Side-chain replacements in a nanobody modelled against a 2Fe-2S iron-sulfur cluster-binding protein

Target, a 2Fe-2S iron-sulfur cluster-binding protein from Hyphomicrobiales: MTTITFIQPDGAAREVVAKPGESGMQAATRAGVEGIIGECGGSCMCATCHVEVAPQDIGRLPPRDDIEQEMLESILTDVPEGSRLCCQIKLVPELDGLVLHVVEIAG

Starting nanobody (residues numbered sequentially): EVQLVESGGGVVQPGGSLRLSCVASRIDLHKHATAWYRQTPGNQRDWLATIGKKGHTGYADSVKGRFTVSRDNAKNTVYLQMNSLRPEDTALYYCRDMLHGYWGQGTLVTVSS

Backbone model:
Amino acid sequence: MTTITFIQPDGAAREVVAKPGESGMQAATRAGVEGIIGECGGSCMCATCHVEVAPQDIGRLPPRDDIEQEMLESILTDVPEGSRLCCQIKLVPELDGLVLHVVEIAG
Amino acid sequence: EVQLVESGGGVVQPGGSLRLSCVASRIDLHKHATAWYRQTPGNQRDWLATIGKKGHTGYADSVKGRFTVSRDNAKNTVYLQMNSLRPEDTALYYCRDMLHGYWGQGTLVTVSS
């Protein structure tokens, strides 16, 4: 069982129990997490699944692939170490307790 | 001030094609991601397609294979080529600058016999 905590833009925490094979985006949208909209189908090109991974959890994730990196560079002037598009995060049991801070696009 | 201006909308029969344009001023579209959205009355805007700063593209499943996003950096313009149009593609189409979240005013596409 994999439980993820999303910190919504207003600071409110939302705990979500992942279903097998879900990405961070899929779990967030199913649970109604504010700020995660996503219809990108896992292409990471909609940027509506942008999260900052809690500092203690950054090392638990595989590195960004080239498309995720380009998209983050296309929506941020600087890309913090913990910036991820959560459609690219597969929620495996090893990630139980992961904390993701939801980021909204300005405007 | 930053402006995004969509154009190219109109009335077209099912199966037809249109090319939409999004011209930007005071922001360089090649330095950021630009996306296309559409909206029907009473509904939220739906994401359709994005082009990133290095030219990678992504599409919503509903339009994949029918719509193509592209960019002309010299004209500071992003295009949406829409082929095989269907009545359900009728909507107000917007472009969006994904760095700052600026929207255009929208251009209307109507697909009707």

All structures and binding outcomes below were predicted by computer, not measured.

Step 1. T50→Q and G52→K were made together in the nanobody's CDR2. T50 had hydrogen-bonded to the backbone of target M45 and lain against M45 and M71, while G52 only grazed M45, E70 and S74. The predicted effect was strongly negative, and the starting sequence remained the working design. No reliable binding arrangement emerged. The longer side chains may have crowded the interface, but neither was tested alone.

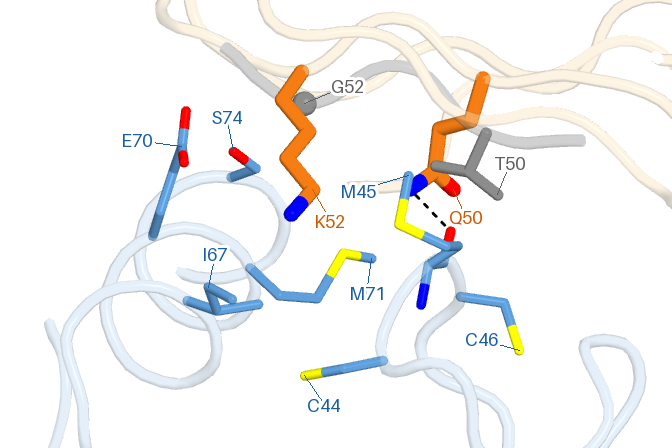
T50→Q and G52→K, with old side chains in gray, new ones in orange and target residues, including M45, E70 and M71, in blue. Throughout, dashed lines are the polar contacts of just the one model drawn; the discussion ignores those that don't recur across predictions.

Step 2. L99→I changed a CDR3 residue that rested on target I75, L76 and T77. The design ranked about the same, and L99 stayed. Isoleucine touched I75 and L76 but not T77, suggesting that the T77 contact mattered little.

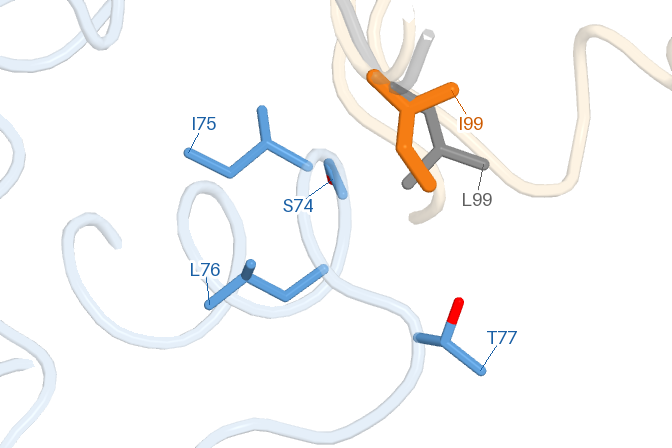
L99→I beside target I75, L76 and T77.

Step 3. L99→Q put a polar amide in place of the same leucine on target I75, L76 and T77. The predicted effect was neutral, and the replacement was not kept. Glutamine retained the I75 contact and hydrogen-bonded to T77, so the site apparently did not require a hydrophobic side chain.

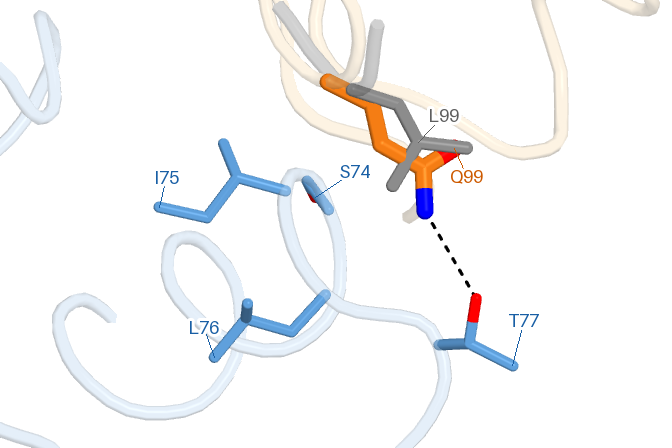
L99→Q with target residues S74 to T77.

Step 4. G52→H was combined with L99→A. The glycine had scarcely reached target M45, E70 and S74, whereas the leucine had covered I75 to T77. The modelled interaction became much stronger, and this became the working design. H52 hydrogen-bonded to E70 and the C44 backbone and packed against M45, I67, E70 and M71, while A99 touched only I75. Elsewhere, nanobody Y37 and M98 reached target E39 and C46, respectively, as W47 left both, and K54 lost its backbone bond to E70. A ring able to both pack and hydrogen-bond plausibly filled the space left by glycine, although the two replacements were not separated.

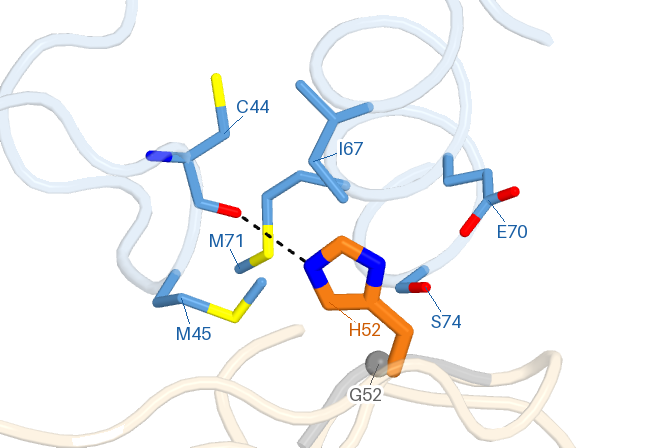
G52→H among target C44, M45, I67, E70 and M71.

Step 5. H30→S in CDR1 was paired with H52→A. H30 had no persistent target contact, while H52 occupied the site formed by target C44, M45, I67, E70 and M71. The pair was computed to be unfavorable and was dropped. S30 also stayed clear of the target, and A52 touched only E70. New backbone hydrogen bonds from nanobody K54, G55 and H56 to E70 did not compensate. Losing the H52 ring was the likelier cause, though an indirect effect of S30 remained possible.

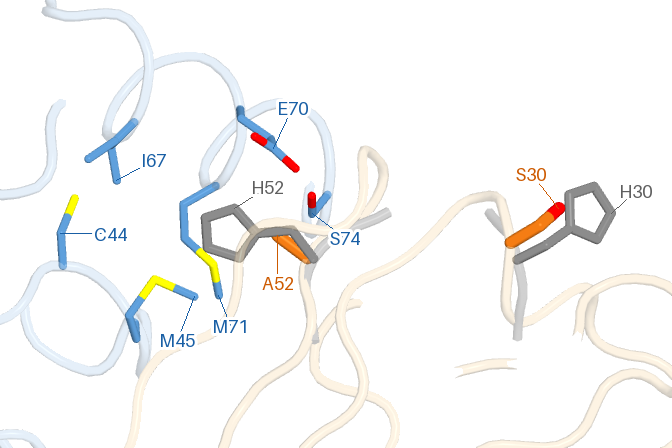
H52→A and H30→S, with target C44, M45, E70 and M71.

Step 6. H32→Y in CDR1 accompanied A99→I. H32 had just brushed target S74, and A99 had touched I75. The variant ranked lower and was set aside. Y32 lay against S74 and T77, I99 against I75 and L76, and nanobody A33 gained packing with S74. These added contacts did not explain the decline, and neither replacement could be singled out.

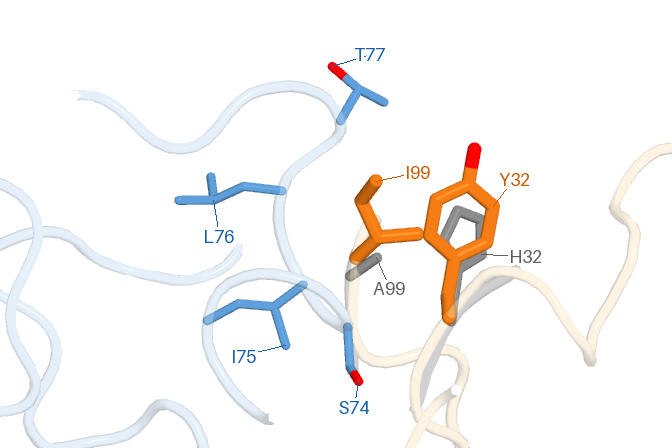
A99→I and H32→Y along target S74 to T77.

Step 7. T57→A shortened a CDR2 residue in marginal contact with target M45. The modelled interaction was essentially unchanged, and T57 was retained. Alanine was equally peripheral, so the threonine hydroxyl probably contributed little.

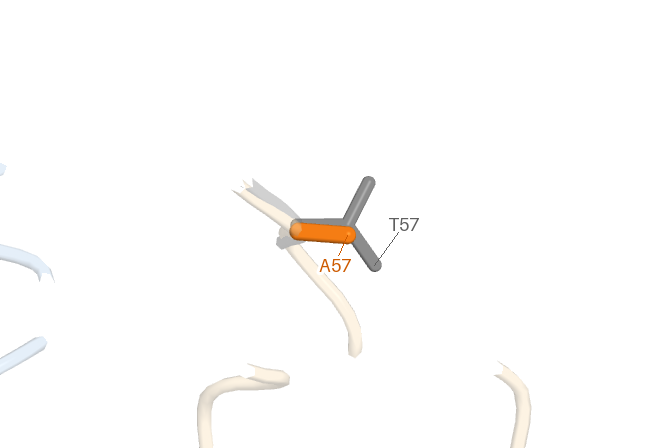
T57→A, with no target residue near enough to be drawn.

Step 8. A33→H enlarged a CDR1 residue that sat against target M71 and shared a backbone-to-backbone hydrogen bond with S74. The replacement was expected to hurt severely and was discarded. The complex could no longer be modelled with confidence. With the backbones so close, there was probably no room for a ring.

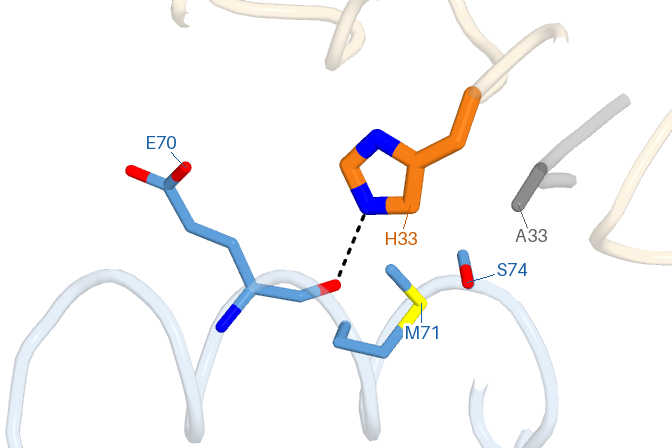
A33→H near target E70, M71 and S74.

Step 9. K54→H replaced a CDR2 lysine that formed a salt bridge with target E73. The ranking hardly moved, and K54 stayed. Histidine hydrogen-bonded to E73 and packed against E70 and E73, which may have offset the lost charge pair.

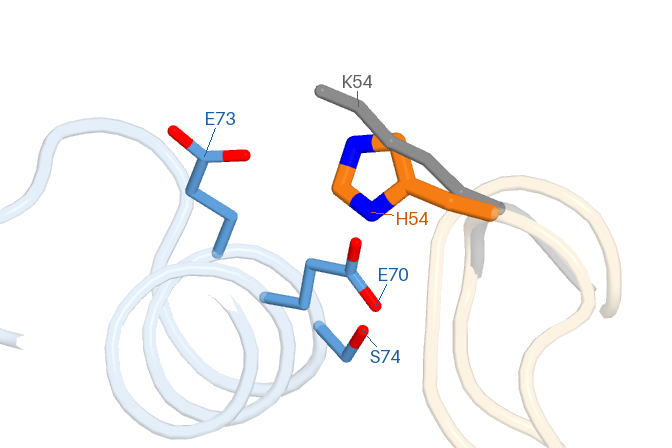
K54→H beside target E70 and E73.

Step 10. T50→G removed the side chain that touched target M45 and hydrogen-bonded to its backbone. The change was computed to be neutral and was not carried forward. Glycine made almost no contact with M45, while nanobody W47 regained target E39. The threonine hydrogen bond therefore appeared dispensable.

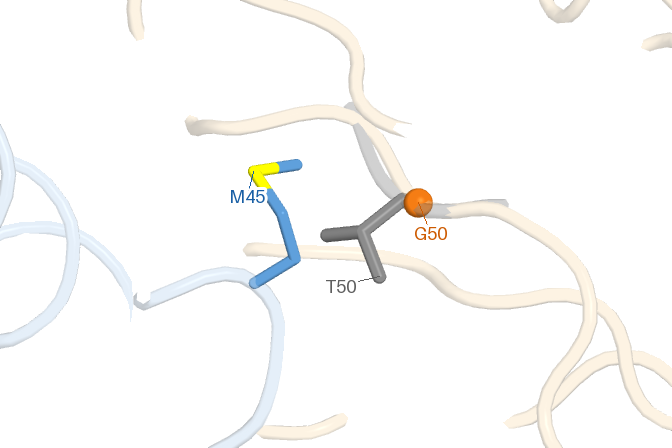
T50→G next to target M45.

Step 11. H56→R altered a CDR2 residue lying on target M45 and I67. The replacement was expected to help, and it entered the working design. R56 kept both contacts and added a salt bridge to E70. Nanobody W47 also reached target E39, while H52 lost contact with I67. Arginine probably suited the site because its long stem could cover the hydrophobic residues while its charged tip met the glutamate.

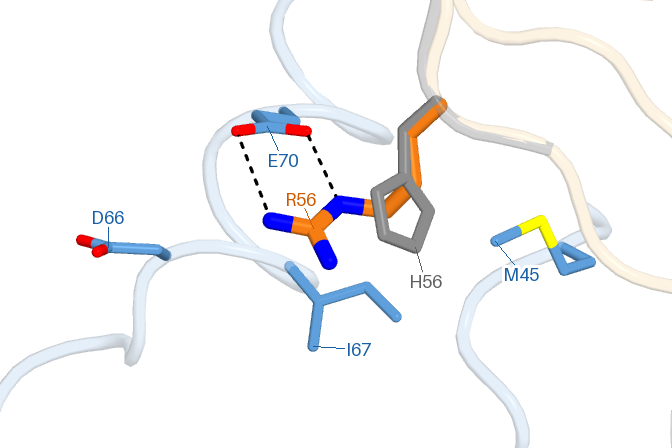
H56→R with target M45, I67 and E70.

Step 12. R56→L was made with G101→R in CDR3. R56 had bridged to target E70 across M45 and I67, and G101 had shared a backbone hydrogen bond with target A106. The variant ranked far lower and was not kept. L56 preserved the packing but not the salt bridge. R101 lay against I105, A106 and G107 without the backbone bond. Either loss could have contributed.

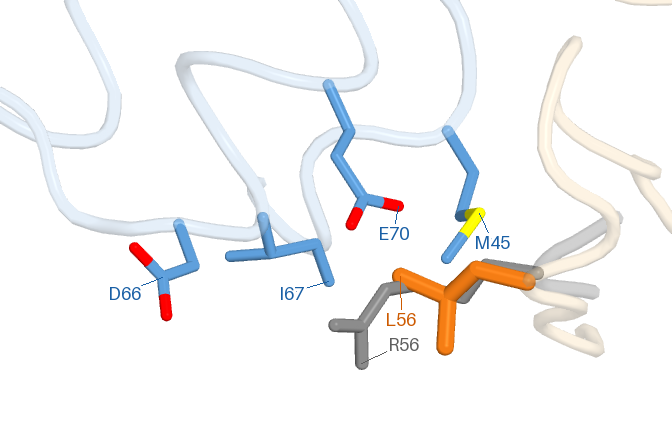
R56→L with target M45, I67 and E70.

Step 13. R56→N and G101→F replaced the same partners of target M45, I67 and E70 and of A106, respectively. The modelled interaction became much weaker, so the working design stood. N56 touched I67 and hydrogen-bonded to E70 but left M45, F101 touched only I105, and nanobody H52 regained I67. As in step 12, the salt bridge and the A106 backbone bond disappeared together, leaving their separate importance unresolved.

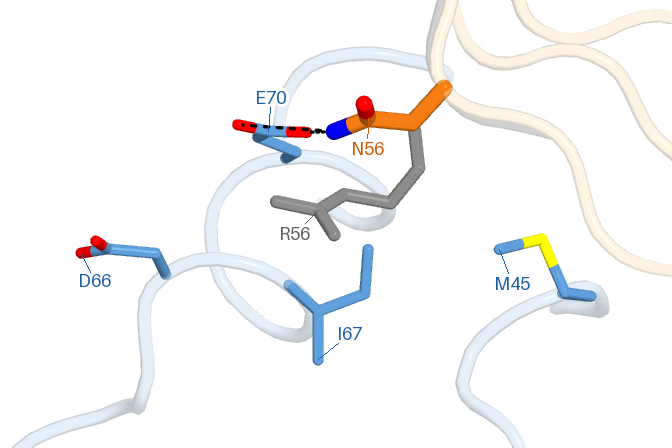
R56→N near target M45, I67 and E70.

Step 14. T50→L was combined with A99→H. T50 had packed and hydrogen-bonded at target M45, and A99 had rested on I75. The pair was computed to be highly unfavorable and was dropped. L50 touched M45 and M71, while H99 touched I75 and L76 and hydrogen-bonded to the I75 backbone. Nanobody H32 and A33 gained packing with S74 and W47 bonded to the M45 backbone, but A33 lost M71 and M98 lost C46. Since glycine had been tolerated at position 50, crowding there seemed likelier than the missing hydroxyl, although H99 could also have been responsible.

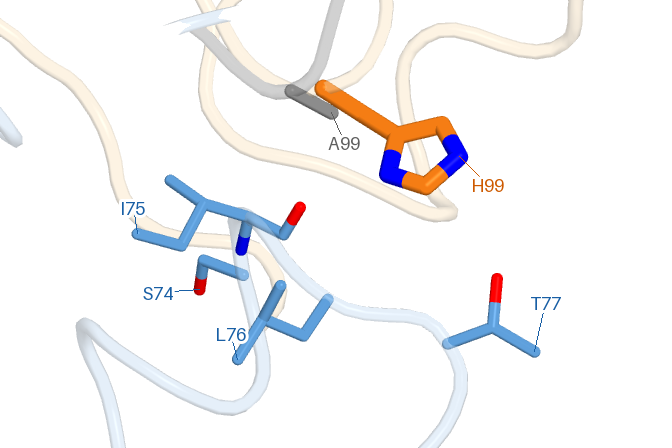
A99→H along target S74 to T77.

Step 15. G58→L added a side chain at a CDR2 position that had only skimmed target M45. The predicted effect was large and negative, and G58 was retained. L58 packed against M45 and I67, but nanobody W47 lost target E39, T50 lost its packing on M45, and H52 lost its bond to the C44 backbone. The leucine probably gained its contacts by displacing those of its neighbors.

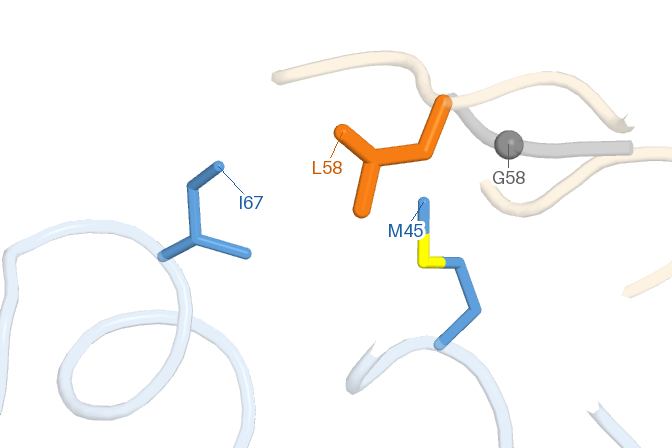
G58→L beside target M45 and I67.

Step 16. H32→W enlarged the CDR1 residue that lightly touched target S74. The design ranked higher, and the replacement was kept. W32 packed against I75 and L76, where its broad ring probably covered hydrophobic surface. The tyrosine of step 6, tested alongside I99, had instead met the polar S74 and T77.

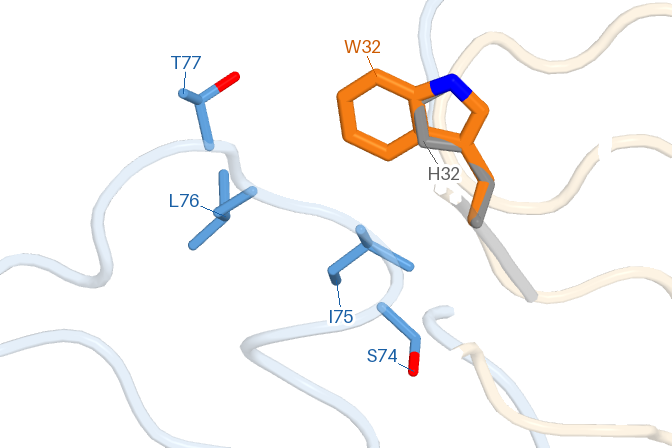
H32→W with target S74, I75, L76 and T77.

The best design carried H32→W, G52→H, H56→R and L99→A. It ranked far higher than the starting nanobody, and its interface was modelled with confidence.

Final nanobody: EVQLVESGGGVVQPGGSLRLSCVASRIDLHKWATAWYRQTPGNQRDWLATIHKKGRTGYADSVKGRFTVSRDNAKNTVYLQMNSLRPEDTALYYCRDMAHGYWGQGTLVTVSS

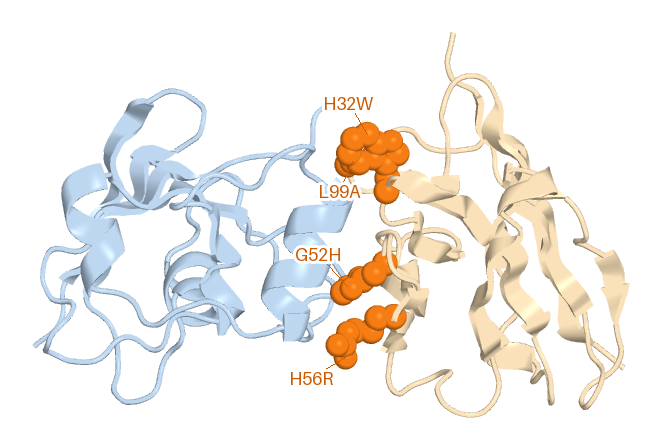
The final complex, with the target in pale blue, the nanobody in pale orange and side chains that differ from the start as orange spheres.

The predictions favored a binder that covered target M45, I67 and M71 while offering polar partners nearby. CDR2 supplied these through histidine at 52, which packed and hydrogen-bonded to the C44 backbone, and arginine at 56, which paired with E70. Tryptophan at 32 suited the target's I75 and L76, with alanine sufficient at 99. In the final model, nanobody Y37 and R96 engaged target E39, W47 lay on E39, C40 and M45, and M98 touched C46, though none of these was varied. Nanobody A33 and K53 made backbone hydrogen bonds to target S74, and G101 made one to A106.

Lysine or histidine served at position 54, facing target E73, and position 57 tolerated alanine. The predictions favored keeping positions 33 and 58 small, since histidine and leucine, respectively, were strongly unfavorable there. On evidence from paired replacements only, they also argued against enlarging position 50 or giving up R56 and G101 together.